# Pairing a minibinder with the sheet edge of an ester cyclase

This site on an ester cyclase from Paenibacillus poses a mixed chemical problem. A binder has to satisfy the backbone hydrogen-bonding groups of a beta strand, cover the aromatic and aliphatic side chains around it, and accommodate the charges nearby.

Target sequence: MSTTRQQQVEAAVKWIEEAWKAGTLSQTGQAFIGQLEEAFTDRQYEVDDVMVQGEKVIARVVITGKHTGIFAGIPATGKTVRITQFHEFTVNDGRIVHRFGWYDTGTMLPQLQTGA

Starting minibinder, 76 residues: SSESVVVRVREDTPENRRRARRAIRELRRMLREHPDISDLARGPVRRSIRLLRRWLRDPDPDGPGVYVAVKYEDAN

Here is the predicted structure of the unmutated complex.
Amino acid sequence: MSTTRQQQVEAAVKWIEEAWKAGTLSQTGQAFIGQLEEAFTDRQYEVDDVMVQGEKVIARVVITGKHTGIFAGIPATGKTVRITQFHEFTVNDGRIVHRFGWYDTGTMLPQLQTGA
Amino acid sequence: SSESVVVRVREDTPENRRRARRAIRELRRMLREHPDISDLARGPVRRSIRLLRRWLRDPDPDGPGVYVAVKYEDAN
């Protein structure tokens, strides 16, 4: 029972690590919004919470970085920001079969406007 | 296969209002078409809808606007 949960968590965390190494965790996929890699320096990530229910794994990922380039139309501010992502994986027999991913932009953009 | 809703609106223009309304419709459709999304994962999507609705109601010309990025990926 705990072994199945452990395998599900391991699959999710491994996917996130591989996406980070490949540079795809920080990409938006839309050129007009910019790329996190191009707009932020000193980037680090952390999987700071993982929840499992049935075949679902939800992971909260926090990326920190310094705002040194234009992002979302906002010129560099020099501020360090926390960029939160949520991922929900469906894991079947240790394999990821679906993933939802989204940014919590409600916490990101206000960090870039303070003191402007 | 995959699908996404990605929108950035700041300036209060008729085009950006149309983009915001379309994004709300697309996010609501995504929630309906993927009933397998957990209640916890639906929260951030619903928050994005609330941010877009608040912007439509009272856009702040000096504010950061709204940015939404949501993606669904099927393993197939």

None of these binders has been made or assayed, so all structures and binding effects are predictions.

In the starting model, the binder's second strand pairs with the target strand running from Val97 to Tyr103. Its second helix lies against target Ile58 and Trp102, and its first strand approaches target Ile33. Below, target residues are always labelled as such, and all others belong to the binder. Each step is compared with the working design, the best variant so far.

## The paired strand and its flanking loops

Step 1 changes aspartate 62 to glycine and tyrosine 72 to leucine, and predicted affinity falls. Loop residue Asp62 has no stable contact, whereas Tyr72, on the paired strand, hydrogen-bonds to target His98 and rests against target Phe100. Losing that ring is a plausible cause, but the variant cannot be placed reliably, and glycine could also loosen the loop.

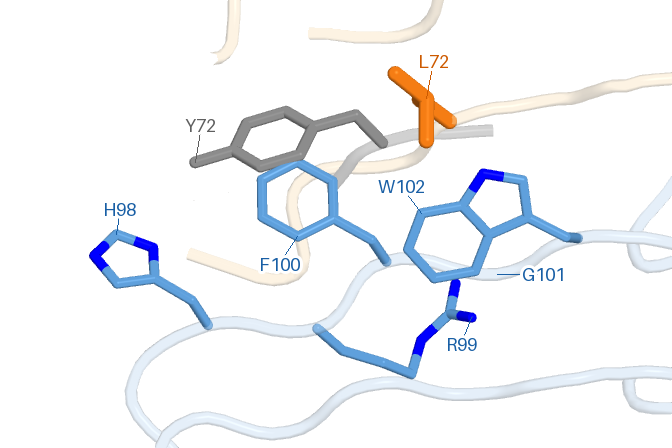
Tyrosine 72 to leucine near target His98 and Phe100, with the old side chain gray, the new one orange and target residues blue. Dashes in these pictures mark polar contacts in a single prediction; the text follows the consensus of the predictions, so the two can differ.

Step 2 changes aspartate 74 to asparagine, with essentially no predicted effect. Asp74 only grazes target Val97 and His98. The amide adds a hydrogen bond to that histidine, apparently of little net value, and is not kept.

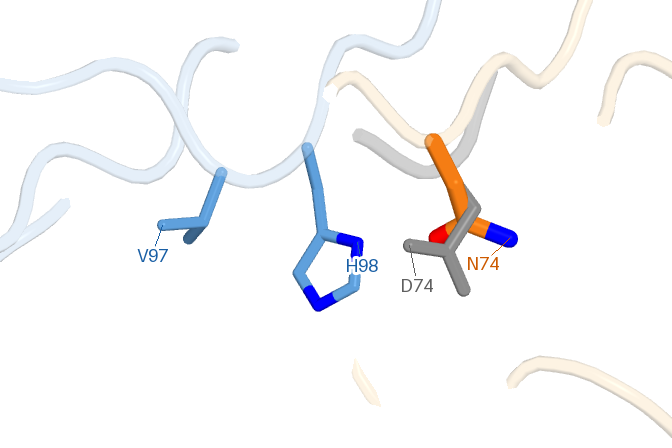
Aspartate 74 to asparagine beside target Val97 and His98.

In step 3, isoleucine 37 to glutamate underperforms in silico. Ile37, in the loop between the helices, covers target Phe100. The variant has no dependable bound model, but a carboxylate would probably be costly against that nonpolar ring.

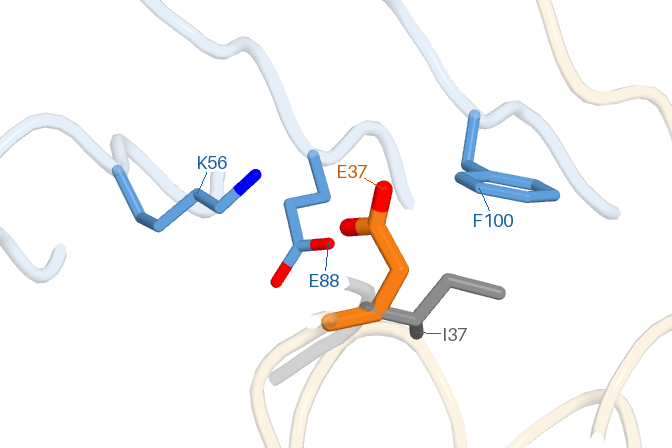
Isoleucine 37 to glutamate, overlaid on the earlier pose, near target Lys56, Glu88 and Phe100.

Step 4 combines valine 45 to methionine, valine 66 to isoleucine and tyrosine 67 to glutamine, for a predicted loss. Neither valine steadily touches the target, while Tyr67, on the second strand, lies against target Ile33, Thr105 and Leu109. Glutamine may cover this greasy patch poorly, though the binding mode is uncertain and the mutations cannot be separated.

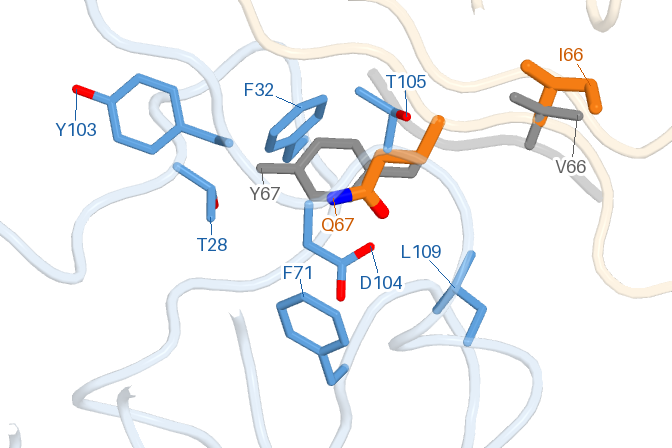
Tyrosine 67 to glutamine and valine 66 to isoleucine near target Tyr103, Thr105 and Leu109.

With methionine 30 to tyrosine and proline 64 to arginine in step 5, predicted affinity decreases. Met30, in the first helix, touches target Phe100, and loop residue Pro64 meets target Leu109 and Gln113. Crowding or lost loop rigidity could be responsible, but no reliable pose distinguishes them.

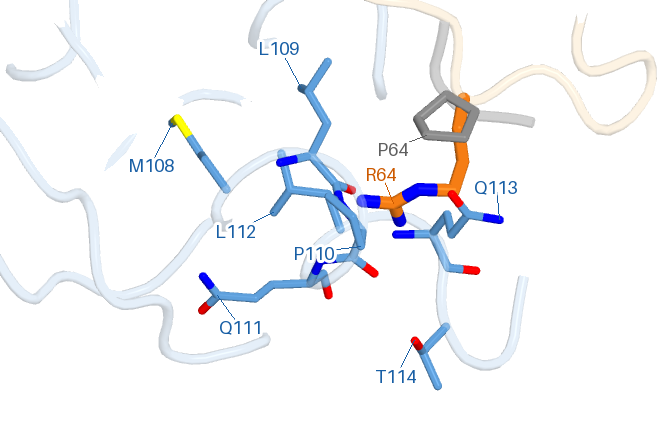
Proline 64 to arginine, superimposed on the earlier pose, near target Leu109 and Gln113.

Step 6 changes alanine 41 to arginine and tyrosine 67 to alanine, and the modelled interface deteriorates. Ala41, in the second helix, sits against target Glu88 and Trp102, where arginine may not fit. Alanine at 67 also removes the ring from its hydrophobic patch. Either could explain why this variant finds no convincing placement.

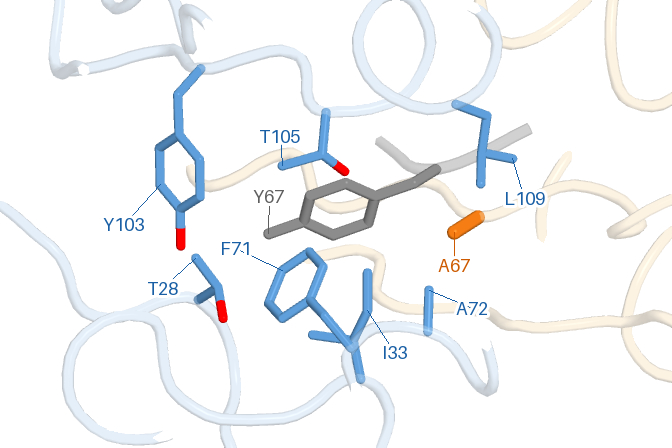
Tyrosine 67 to alanine near target Ile33, Thr105 and Leu109.

Step 7, glutamate 73 to asparagine with aspartate 74 to serine, leaves predicted affinity about level. Position 73 keeps its backbone pairing with target Arg99 and trades a salt bridge for a hydrogen bond, while Ser74 remains peripheral. Asp36 also loses its salt bridge to target Lys56, suggesting that neither ion pair is essential. The starting sequence remains the working design.

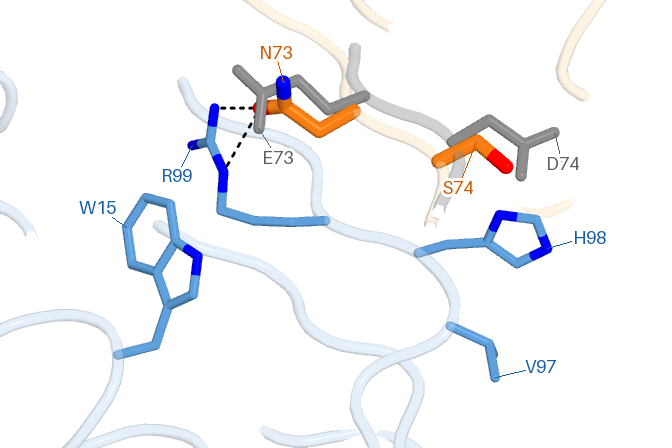
Glutamate 73 to asparagine and aspartate 74 to serine beside target Val97, His98 and Arg99.

## The first strand, the tail and the sheet between them

Step 8 changes valine 6 to aspartate, glutamate 73 to glutamine and alanine 75 to leucine, and predicted affinity rises sharply. On the first strand, Val6 touched target Gln30 and Ile33. Asp6 keeps the isoleucine contact and hydrogen-bonds to target Thr28, plausibly a better match for that polar loop. Gln73 replaces the salt bridge to target Arg99 with a hydrogen bond, and Leu75, in the tail, holds target Val97 through backbone and side chain as alanine did.

Elsewhere, Arg8 reaches target Ile74, Tyr67 reaches target Met108, and the Asn76 backbone pairs with target Val97. The salt bridges of Asp36 and Arg47 disappear, as does the Tyr72 hydrogen bond. No mutation can take sole credit, and all three enter the working design.

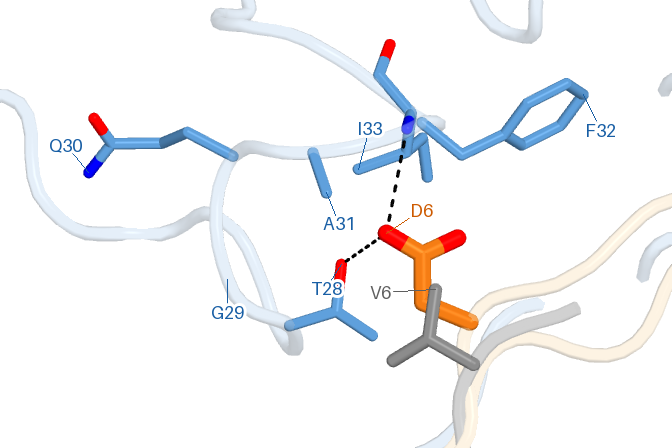
Valine 6 to aspartate near target Thr28, Gln30 and Ile33.

Step 9 combines aspartate 6 to valine, isoleucine 37 to tryptophan and lysine 71 to glutamate, giving a large predicted loss. On the paired strand, Glu71 turns a like-charge encounter with target Arg99 into a salt bridge and hydrogen-bonds to target Tyr103. However, Val6 gives up the bond to target Thr28. Trp37 still touches target Phe100, but Met30 no longer does, and Asp36 loses its backbone bond to target Lys56. These losses seem to outweigh any benefit from charge matching.

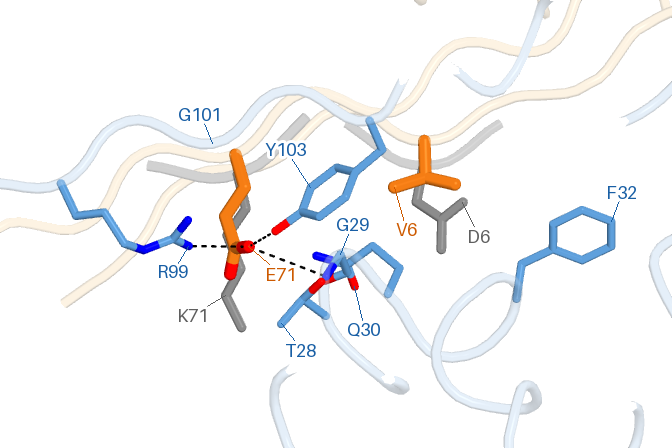
Lysine 71 to glutamate and aspartate 6 to valine near target Thr28, Gly29, Arg99 and Tyr103.

In step 10, isoleucine 37 to valine, tyrosine 72 to valine and asparagine 76 to histidine together underperform badly in silico. Both valines retain their predecessors' aromatic partners, though they probably cover less surface. His76 loses the backbone pairing with target Val97, so a loosened tail may also contribute.

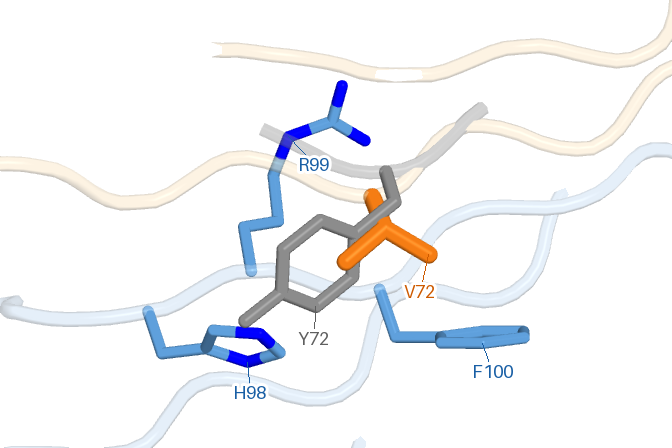
Tyrosine 72 to valine beside target His98 and Phe100.

Step 11 changes only aspartate 6 to threonine, and predicted affinity falls steeply. Threonine rests against target Gln30 and Ile33, as the original valine did, and lacks the hydrogen bond to target Thr28. This isolates position 6 and suggests that the target loop suits a carboxylate better than a beta-branched side chain, even a polar one.

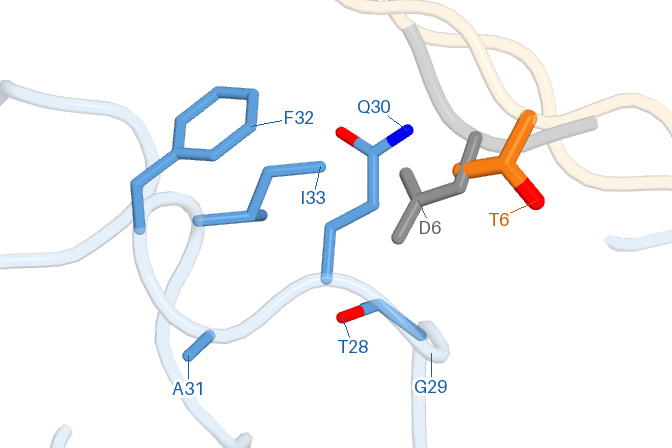
Aspartate 6 to threonine near target Thr28, Gln30 and Ile33.

With leucine 40 to threonine and tyrosine 67 to phenylalanine in step 12, the modelled interface deteriorates markedly. In the second helix, Thr40 still meets target Ile58 but offers less nonpolar surface. Phe67 keeps target Thr105 and Leu109 while losing target Ile33, Ala72 and Met108, and the Asp6 bond to target Thr28 also goes. Either smaller side chain could be responsible. The working design is still that of step 8.

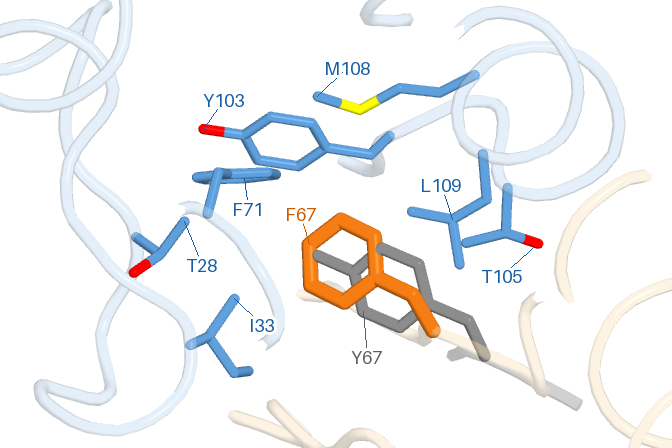
Tyrosine 67 to phenylalanine near target Ile33, Thr105, Met108 and Leu109.

## The second helix and the polar rim

Step 13 changes proline 44 to histidine, and predicted affinity increases. Both residues lie against target Trp102, but now Leu40 reaches that ring too, and Asn76 hydrogen-bonds to target Arg95. Met30 leaves target Phe100, and Asp36 leaves target His98. The imidazole may suit the indole, or removing proline may let the helix settle differently. His44 is carried forward.

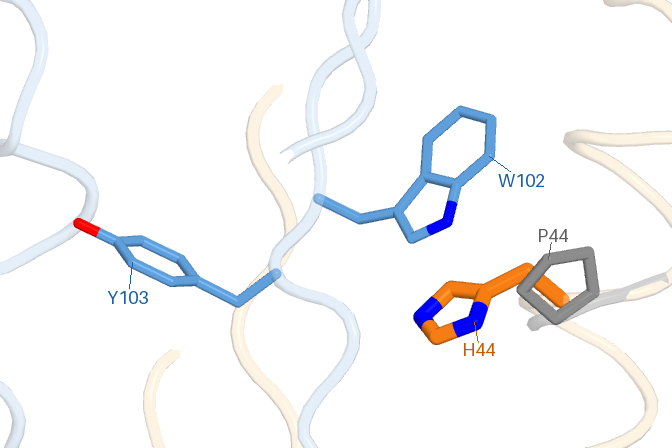
Proline 44 to histidine beside target Trp102 and Tyr103.

Step 14 brings aspartate 6 to valine, glutamine 73 to serine and leucine 75 to glutamine, and the predicted loss is large. Position 6 shifts from target Ile33 to target Gly29. Ser73 keeps only the backbone bond to target Arg99, and Gln75 exchanges contact with target Trp15 for target Ile96. The result fits step 11, although the other mutations may add to the cost.

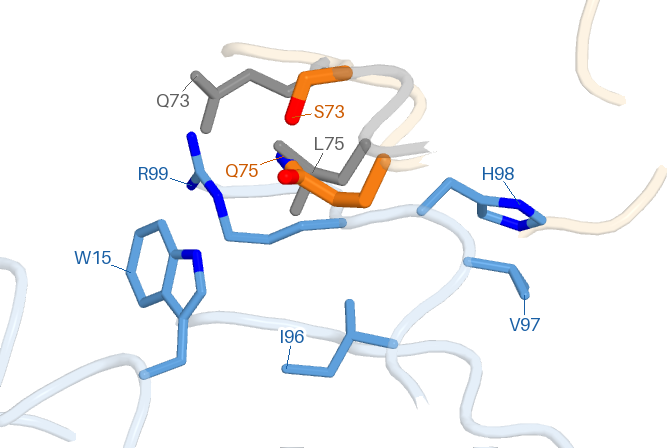
Leucine 75 to glutamine and glutamine 73 to serine near target Trp15, Val97 and Arg99.

In step 15, aspartate 36 to asparagine, histidine 44 to isoleucine and glutamine 73 to glutamate underperform in silico. Asn36 keeps the backbone bond to target Lys56, Ile44 still touches target Trp102, and Glu73 restores the salt bridge to target Arg99. Meanwhile, Ala41 loses target Trp102 and Tyr67 loses target Met108. Looser packing may be the reason, since the mutated residues' own contacts explain little.

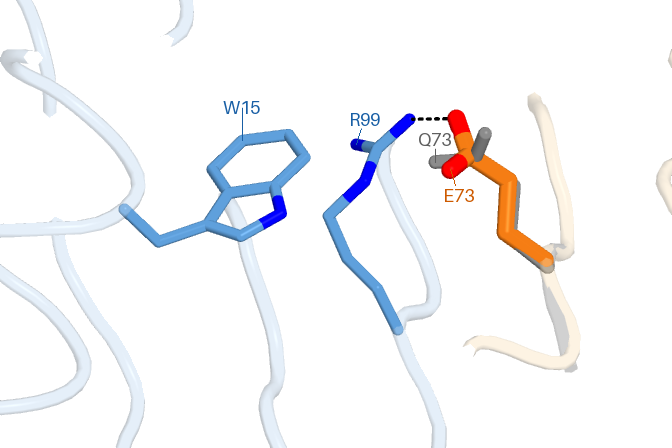
Glutamine 73 to glutamate near target Trp15 and Arg99.

## The helical patch and the ends of the paired strand

Step 16 changes arginine 8 to tyrosine and tyrosine 67 to tryptophan, and the modelled interface improves. On the first strand, Tyr8 preserves the hydrogen bond to the backbone of target Ala72 and leans on that residue and target Ile33, in place of target Ile74. Trp67 retains target Ile33, Thr105, Met108 and Leu109 and extends to target Thr28, Phe71 and Tyr103. Asp6 now bonds to the backbone of target Gly29. The rings appear to fill this patch more completely, though their separate shares are unknown. Both join the working design.

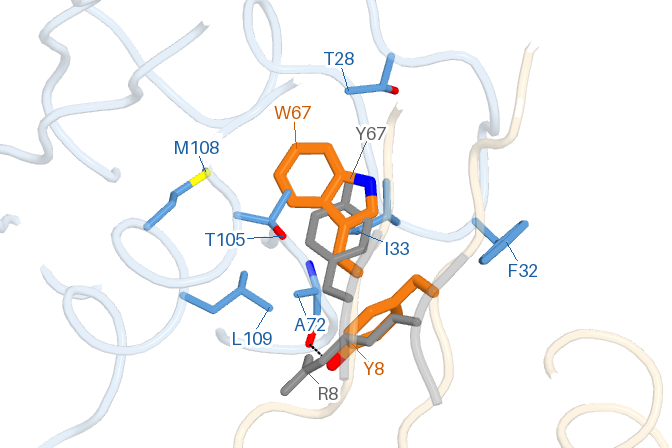
Tyrosine 67 to tryptophan and arginine 8 to tyrosine near target Ile33, Ala72, Met108 and Leu109.

Step 17, asparagine 76 to isoleucine, produces a large predicted loss. The terminal asparagine lies against target Val97, which might seem a natural partner for isoleucine, yet the variant has no trustworthy bound arrangement. So modest a contact does not explain the size of the effect.

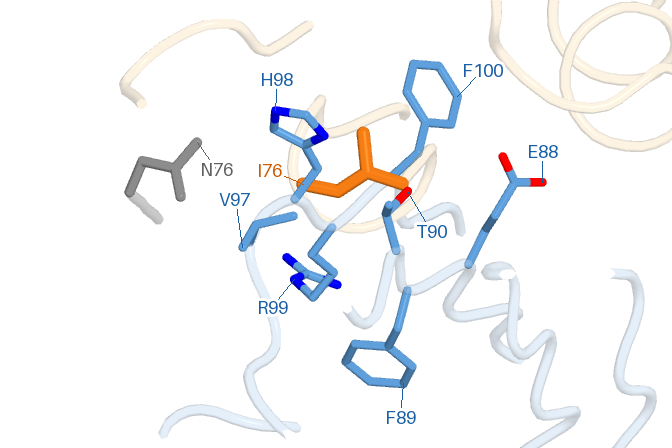
Asparagine 76 to isoleucine, laid over the earlier pose, near target Thr90, Val97 and His98.

With tryptophan 67 to isoleucine, lysine 71 to serine and aspartate 74 to leucine in step 18, predicted affinity decreases. Ile67 picks up target Phe32, but of the indole's partners it keeps only target Thr105 and Leu109. Tyr8 also loses target Ile33. Ser71 adds a hydrogen bond to target Arg99, and Leu74 stays marginal. Reduced coverage of the patch is the likeliest explanation.

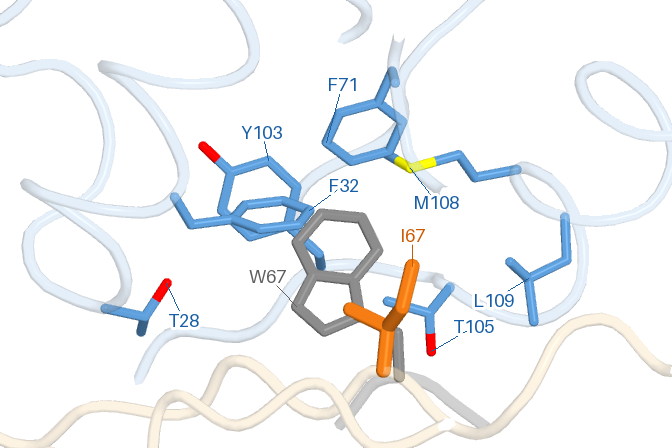
Tryptophan 67 to isoleucine near target Phe32, Thr105, Met108 and Leu109.

Step 19 changes proline 64 to tyrosine, and predicted affinity holds roughly steady. Tyrosine keeps the contacts with target Leu109 and Gln113 and adds target Pro110. Extra surface at this edge seems to offer little, so proline stays.

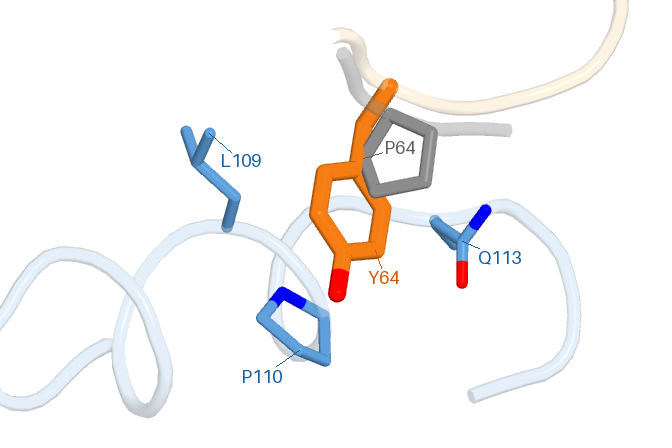
Proline 64 to tyrosine beside target Leu109, Pro110 and Gln113.

## The interface as a whole

The best variant is the working design from step 16, which far outperforms the start in silico and has a confidently modelled interface. It differs from the start at Asp6, Tyr8, His44, Trp67, Gln73 and Leu75.

Final sequence: SSESVDVYVREDTPENRRRARRAIRELRRMLREHPDISDLARGHVRRSIRLLRRWLRDPDPDGPGVWVAVKYQDLN

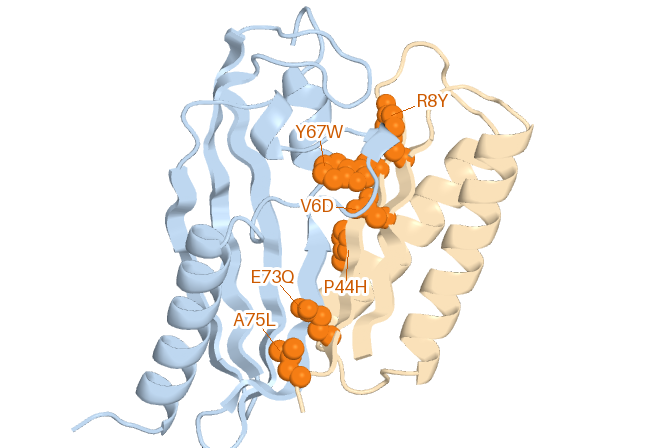
The final complex, with the target pale blue, the binder pale orange and side chains that differ from the start as orange spheres.

The predictions favor a binder that pairs with the target strand through the backbone at positions 69, 71, 73 and 75, with close packing on either side. On one side, they favor tryptophan at 67 together with tyrosine at 8 around target Ile33, plus aspartate at 6 facing the loop at target Thr28 and Gly29. On the other, they favor Ile37, Leu40, a small Ala41, His44 and an aromatic Tyr72 over the surface around target Phe100 and Trp102, with Ser38 bonding to target Glu88. Gln73, Leu75 and Asn76 complete the preferred strand end.

The clearest things to avoid, each a predicted loss on its own, are threonine at 6, glutamate at 37 and isoleucine at 76. Valine at 6 and smaller side chains at 67 or 72 also fare poorly, though only ever alongside other mutations. Added salt bridges to target Arg99 and extra contacts at 64 or 74 show no clear predicted benefit.